# Reviewing minibinder variants against a MerR family transcriptional regulator

The site on this MerR family transcriptional regulator poses a mixed chemical problem. Its helices expose a hydrophobic patch of tryptophan and leucine, bordered by acidic side chains, arginines and open backbone groups. A binder has to cover the nonpolar surface while offering partners to the polar groups it shields from water.

Target sequence: MRIQEAARHLGVSARVLRHYEAAGLIEPQRISNGYRSYSAAEIERAAWVRDLIASGFSTRELRNLLRALEGGRRGARVNCSAVMQQKLDQIDRAIAVLRKRRRALSRRLTEPDRGRSNT

Starting minibinder, 69 residues: SDPEAIAEFRRDVEELIREYRRSGGKESRASYLHVFLDLMYDFRAKSGSEEAEAEFWRAWRELLKALAQ

Modelled complex:
């Protein structure tokens, strides 16, 4: 599968696929004329990358996860769990910040609005 | 054989996901990830084909979807 077909299949742009490759997250083969060829495995790996980035993973976090998968059975258990837990902690902290901002806005909306009602 | 190894891995991952859902979150996500990684290493020892690698990534995505629910 060439890059334009792969991009269409994944619902992303060809630029996004080149970005995944440049970040070391996918490794498509180069055919004799220099074009990229995406195997079925590379398509599924790219879909995995796409889904995790959409879930809030950075490219660095994904490289760490891929490295953990290469590090043998025991190493993968420890390092994959660490990456996932670190992400969950980051998300929990972001939720706390957003809740604080929401509360602050709610207080302003329930207070008399002296500046907004005047022209 | 490769088709048989792929089918066994897929069934094992599907059962793991069903067990997670039945647990109602009583066990940690890390425990289920560890079981998945054990299944993955056993599977890769049996098969290294392009089709087997594609199934690995697909199964990983299905596990992550289940763990996020």

Every structure and binding change described here is a model's prediction for that variant, not a measurement.

In the starting design, binder helix 2 runs along the target from L69 to S81, while helix 3 crosses the stretch from S39 to L52. Each candidate is built on the best design so far and compared with it, and all substitutions are in the binder.

## 1. R61M

Binder R61, in helix 3, forms salt bridges with target E44 and D51 and lies against A47 and W48, close to the like charge of R50. Under R61M, predicted affinity for the target drops sharply, and the model cannot place the binder reliably. Methionine is long but uncharged, so losing the salt bridges probably outweighs any relief from repulsion.

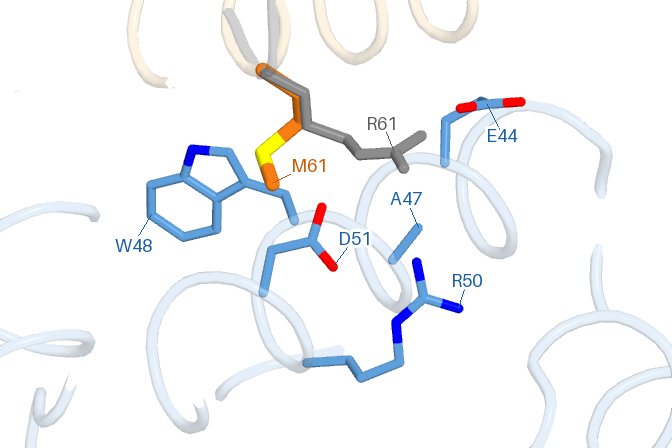
R61M laid onto the earlier pose, with the old side chain gray, the new one orange and target E44, A47, W48, R50 and D51 blue. These views use one predicted model apiece and draw its polar contacts as dashes; only those that persist from model to model count as bonds in the text.

## 2. E50D

Binder E50, in helix 3, hydrogen-bonds to target S39 and the backbone of A41. From what the model says, E50D likely enhances binding, and it is carried forward. D50 keeps those bonds, adds one to the backbone of target A40 and rests against A41. The shorter side chain seems to position its carboxylate better for the exposed amides at the start of this target helix.

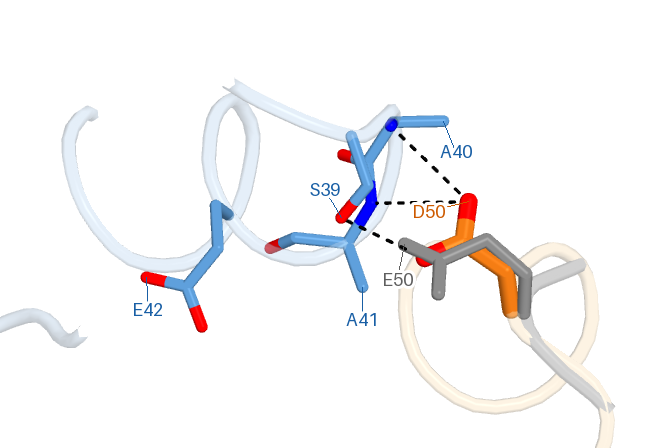
E50D beside target S39, A40, A41 and E42.

## 3. R58K and W60V

In helix 3, binder R58 forms a salt bridge with target E44, and binder W60 lies against target W48 and L69. R58K with W60V is predicted to be strongly unfavorable for binding, and no dependable complex emerges. Valine may be too small to cover the hydrophobic patch, though lysine's different reach could also contribute.

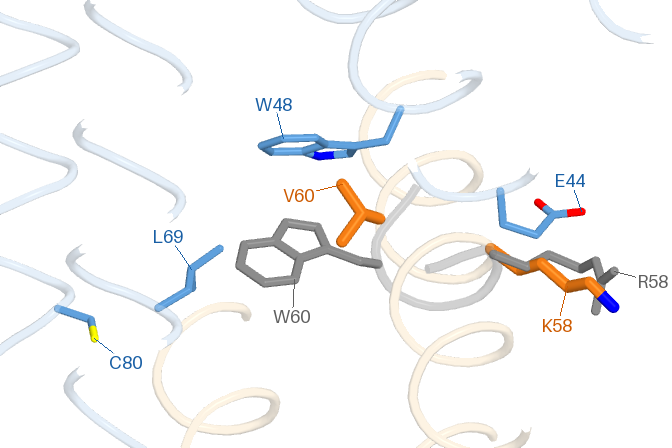
W60V and R58K with target E44, W48, L69 and C80.

## 4. Y41L and R58Y

Binder Y41, in helix 2, hydrogen-bonds to the backbone of target L69 and G72 and sits against G72, R73 and A76. Binder R58 pairs with target E44. The Y41L, R58Y variant shows poorer predicted binding.

L41 touches target R73, A76 and R77 but lacks tyrosine's hydrogen bonds, and Y58 only grazes target E44. Binder H34 and L37 gain contact with target S81, while H34 stops resting on target R77 and binder D38 loses its bonds to target R73. The lost polar contacts probably explain the decline, although the two substitutions cannot be weighed separately.

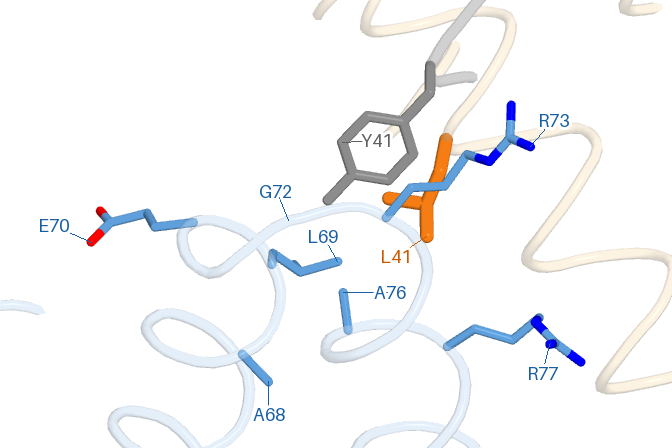
Y41L among target L69, G72, R73, A76 and R77.

## 5. Y41T and D50K

Binder Y41 bonds to the target backbone at L69 and G72, and binder D50 does so at A40 and A41. Within the binder, the Y41T and D50K changes greatly decrease its expected affinity, leaving its position uncertain. Threonine probably cannot reach tyrosine's partners, and lysine brings positive charge to a helix end that suits an anion.

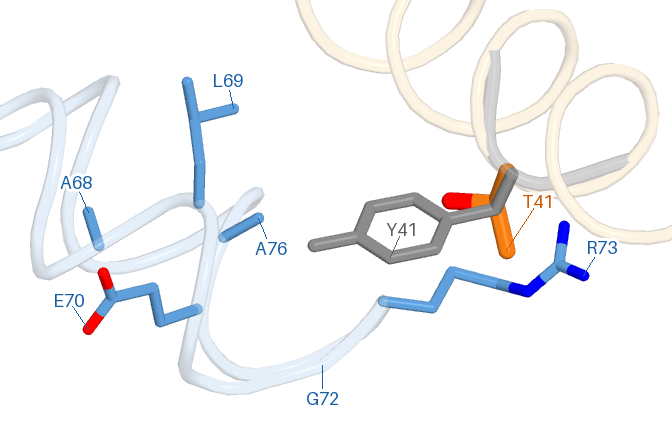
Y41T laid onto the earlier pose, near target L69, G72, R73 and A76.

## 6. Y41D and R61V

This candidate replaces binder Y41, which lies over target G72, R73 and A76, and binder R61, the partner of target E44 and D51. Modelled target engagement is much reduced relative to the best design so far, with no trustworthy bound arrangement. Valine cannot form salt bridges, which echoes R61M, but losing the tyrosine ring may add to the cost.

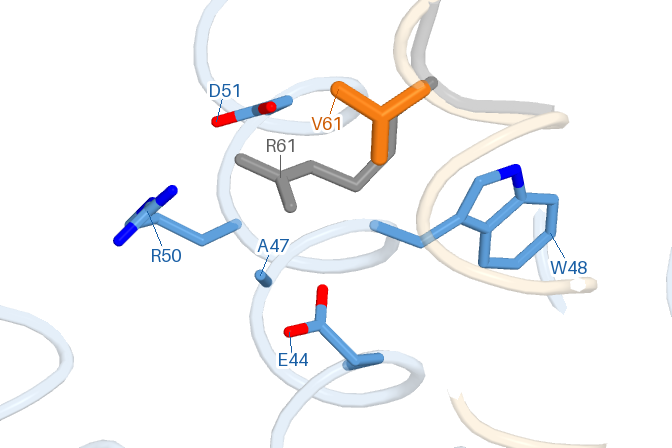
R61V laid onto the earlier pose, near target E44, W48 and D51.

## 7. L33I and L37K

In the best design so far, helix 2 residues L33 and L37 touch target M84 and C80, respectively. Under L33I and L37K, predicted affinity falls steeply, and the model settles on no clear complex. A charged lysine against a largely nonpolar surface is the likelier cause, though isoleucine's branching could also disturb the fit.

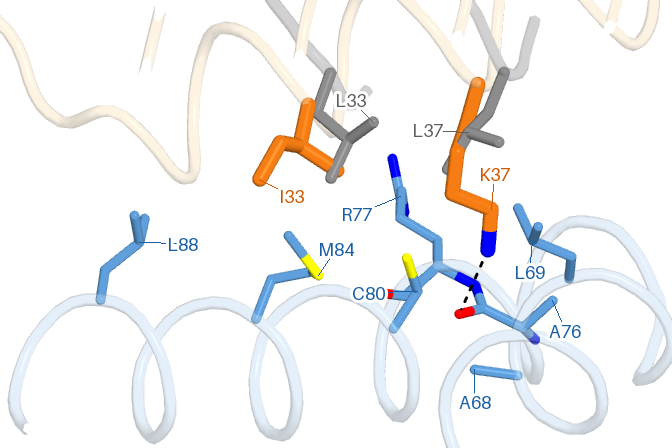
L37K and L33I with target A76, R77, C80 and M84.

## 8. R58N and R61Y

Binder R58 and R61 both pair with target E44, and R61 also reaches target D51. According to the model, R58N with R61Y likely diminishes binding by a wide margin. The new contacts are too uncertain to read, but both replacements are neutral, presumably leaving the target's acidic patch without a countercharge.

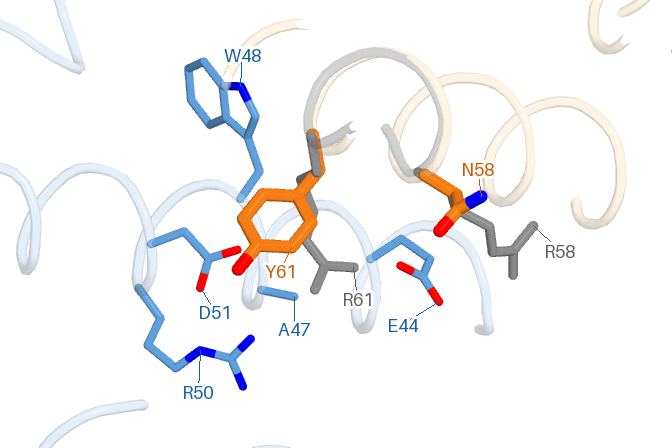
R61Y and R58N laid onto the earlier pose, near target E44, W48 and D51.

## 9. D38G

Binder D38, in helix 2, forms salt bridges with target R73 and R77 and a backbone hydrogen bond to R73. D38G is computed to be highly unfavorable for binding, and the binder has no well-defined placement. Glycine removes the charge facing these arginines and may also loosen the helix.

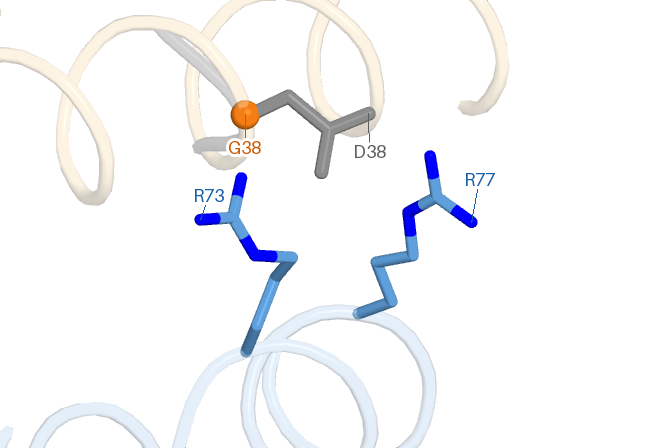
D38G laid onto the earlier pose, beside target R73 and R77.

## 10. E53R and W60F

In helix 3, binder E53 touches target A41, and binder W60 covers target W48 and L69. The E53R, W60F variant shows better predicted binding, and both substitutions are kept.

R53 and F60 touch the same residues as their predecessors, while binder R44 gains a hydrogen bond to the backbone of target L69. A smaller aromatic ring may preserve hydrophobic coverage while letting helix 2 settle closer. The charge reversal at position 53 could also help, so neither substitution takes the credit alone.

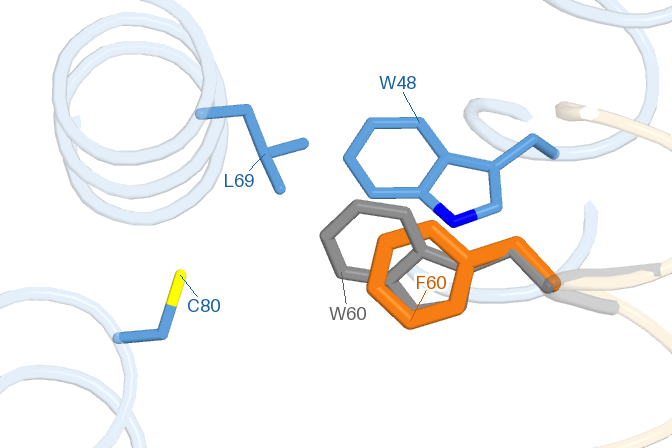
W60F beside target W48, L69 and C80.

## 11. R53F and R58H

Binder R53 rests against target A41, and binder R58 forms a salt bridge with target E44. The R53F and R58H changes markedly decrease the binder's predicted affinity, and no reliable interface is modelled. Histidine is shorter than arginine and mostly neutral, so the salt bridge probably weakens, while a rigid phenylalanine may fit poorly beside target A41.

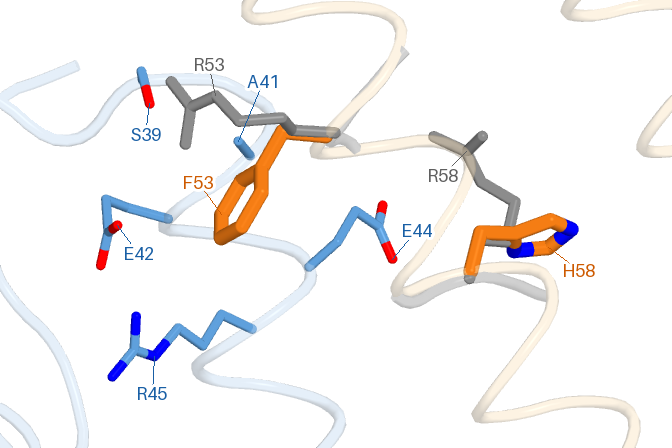
R53F and R58H laid onto the earlier pose, near target A41, E42 and E44.

## 12. D12K and F43L

Neither binder D12, in helix 1, nor F43, in helix 2, makes lasting contact with the target. With D12K and F43L, modelled target engagement improves, and this candidate becomes the best design so far.

The new side chains also stay off the target, but binder M40 now touches target L69. A small repacking within the binder is plausible, although the contacts do not show how the gain arises or which substitution causes it.

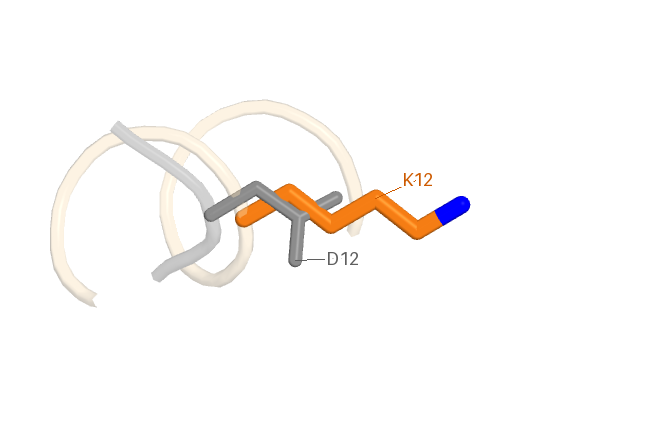
D12K, with no target residue close enough to be drawn.

## 13. H34R and D50L

Binder H34, in helix 2, lies against target R77 and hydrogen-bonds to its backbone and to S81. Binder D50 bonds to target S39, A40 and A41. Under H34R and D50L, expected affinity goes far down, and the bound geometry becomes unclear. Leucine cannot accept aspartate's hydrogen bonds, and arginine may be too long for histidine's place, so either could be responsible.

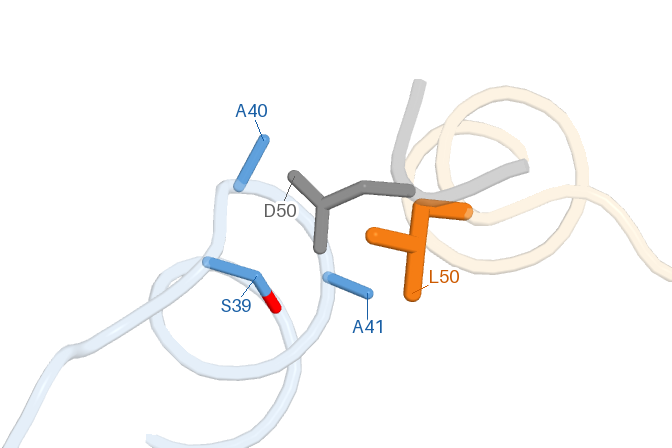
D50L beside target S39, A40 and A41.

## 14. R44K

Binder R44, in helix 2, hydrogen-bonds to the backbone of target L69 and forms a salt bridge with target E70. The model suggests that R44K likely has little effect on binding, and the design keeps R44. K44 retains the salt bridge without the backbone bond, which suggests that this bond adds little while the charge remains.

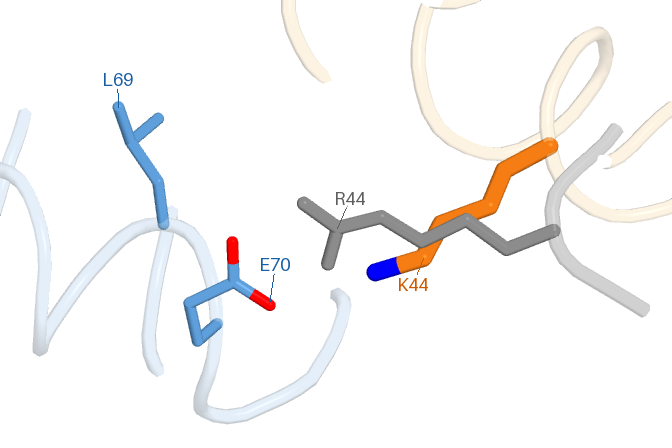
R44K beside target L69 and E70.

## 15. Y41V and R58K

Binder Y41 reaches the backbone of target L69 and G72, while binder R58 lies along target E44 and pairs with its charge. Y41V with R58K is predicted to be very unfavorable for binding, with no convincing docked structure. Valine lacks tyrosine's reach and hydroxyl and, like threonine, suits a helix less well than leucine. R58K also appears in candidate 3, however, so it cannot be assumed harmless.

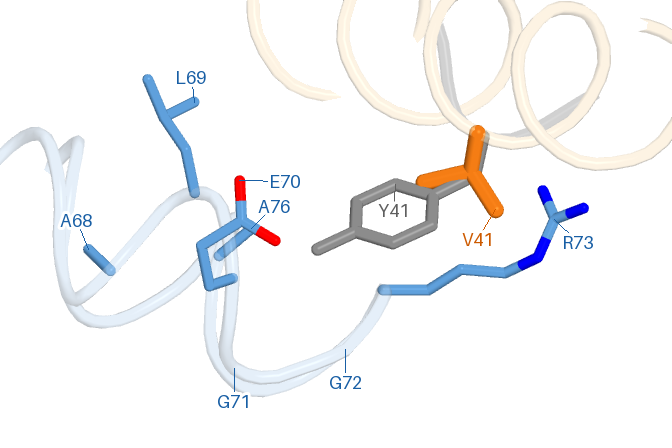
Y41V laid onto the earlier pose, near target L69, G72, R73 and A76.

## 16. W57E

Binder W57, in helix 3, nestles among target E44, R45, W48, L66 and L69. The W57E variant shows far poorer predicted binding, and the model cannot locate it securely on the target. Glutamate probably leaves this largely hydrophobic hollow underfilled while placing a negative charge near target E44.

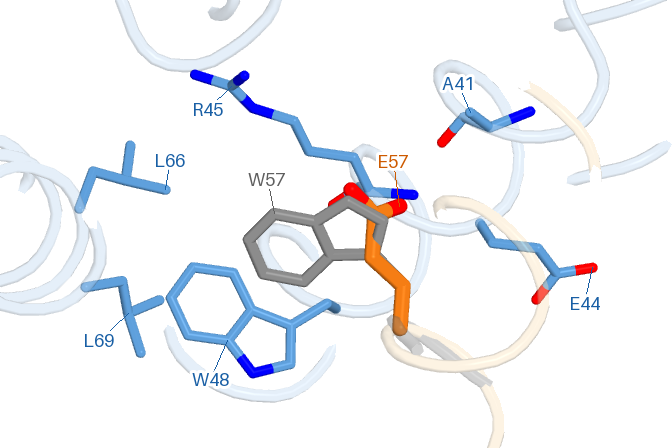
W57E laid onto the earlier pose, among target E44, R45, W48, L66 and L69.

## 17. A54K and R61N

Binder A54, in helix 3, fits against target A40 and A41, and binder R61 bridges target E44 and D51. Together, A54K and R61N severely decrease the binder's computed affinity, leaving the interface unresolved. Asparagine removes the charge, as every other replacement of R61 does, and lysine may crowd a space suited to alanine.

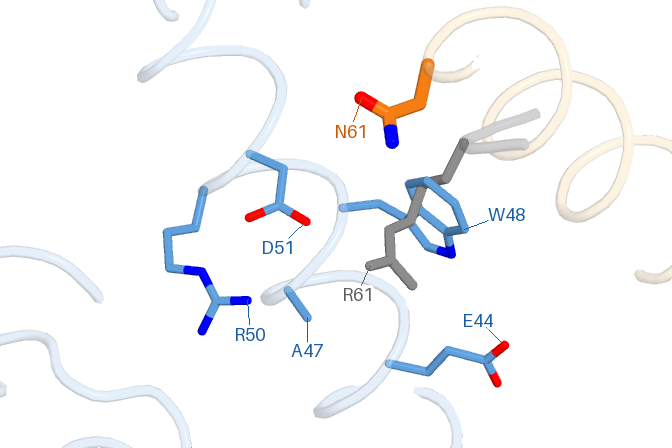
R61N with target E44, A47, W48, R50 and D51.

## The best design overall

Candidate 12 ranks highest, with predicted binding far better than that of the starting design. It carries D12K, F43L, E50D, E53R and W60F, and its interface is modelled with confidence.

Final sequence: SDPEAIAEFRRKVEELIREYRRSGGKESRASYLHVFLDLMYDLRAKSGSDEARAEFWRAFRELLKALAQ

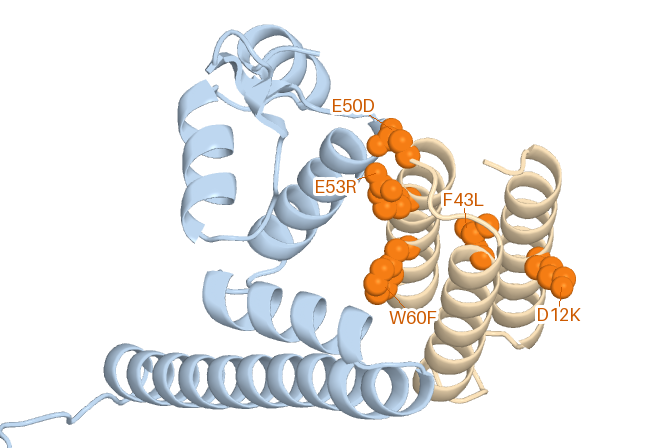
The whole final complex, with the target pale blue, the binder pale orange and the side chains that differ from the start as orange spheres.

## What this target wants from a binder

The predictions favor an aromatic center, with binder W57 and F60 covering target W48 and L69, supported by binder M40 and F56. The evidence is clearest for W57, which is substituted alone. Binder L33 and L37 extend the nonpolar surface toward target C80.

Around that center, they favor complementary charges. Binder R61 meets target E44 and D51, and binder D38 meets target R73, with single substitutions supporting both. Binder R58 and D42 reinforce these pairings, though their individual contributions are untested. At binder position 44, arginine and lysine serve about equally well opposite target E70.

They also favor side chains sized to reach the target's backbone. Aspartate outperforms glutamate at binder position 50, and binder Y41 and H34 appear worth keeping, although both are only ever replaced alongside another residue.

The changes to avoid, on these predictions, are neutralizing binder R61, reducing D38 to glycine and putting an acid in place of W57. Paired substitutions also warn, less directly, against short side chains at binder positions 41 and 60, lysine at 37 or 54, and losing the carboxylate at 50.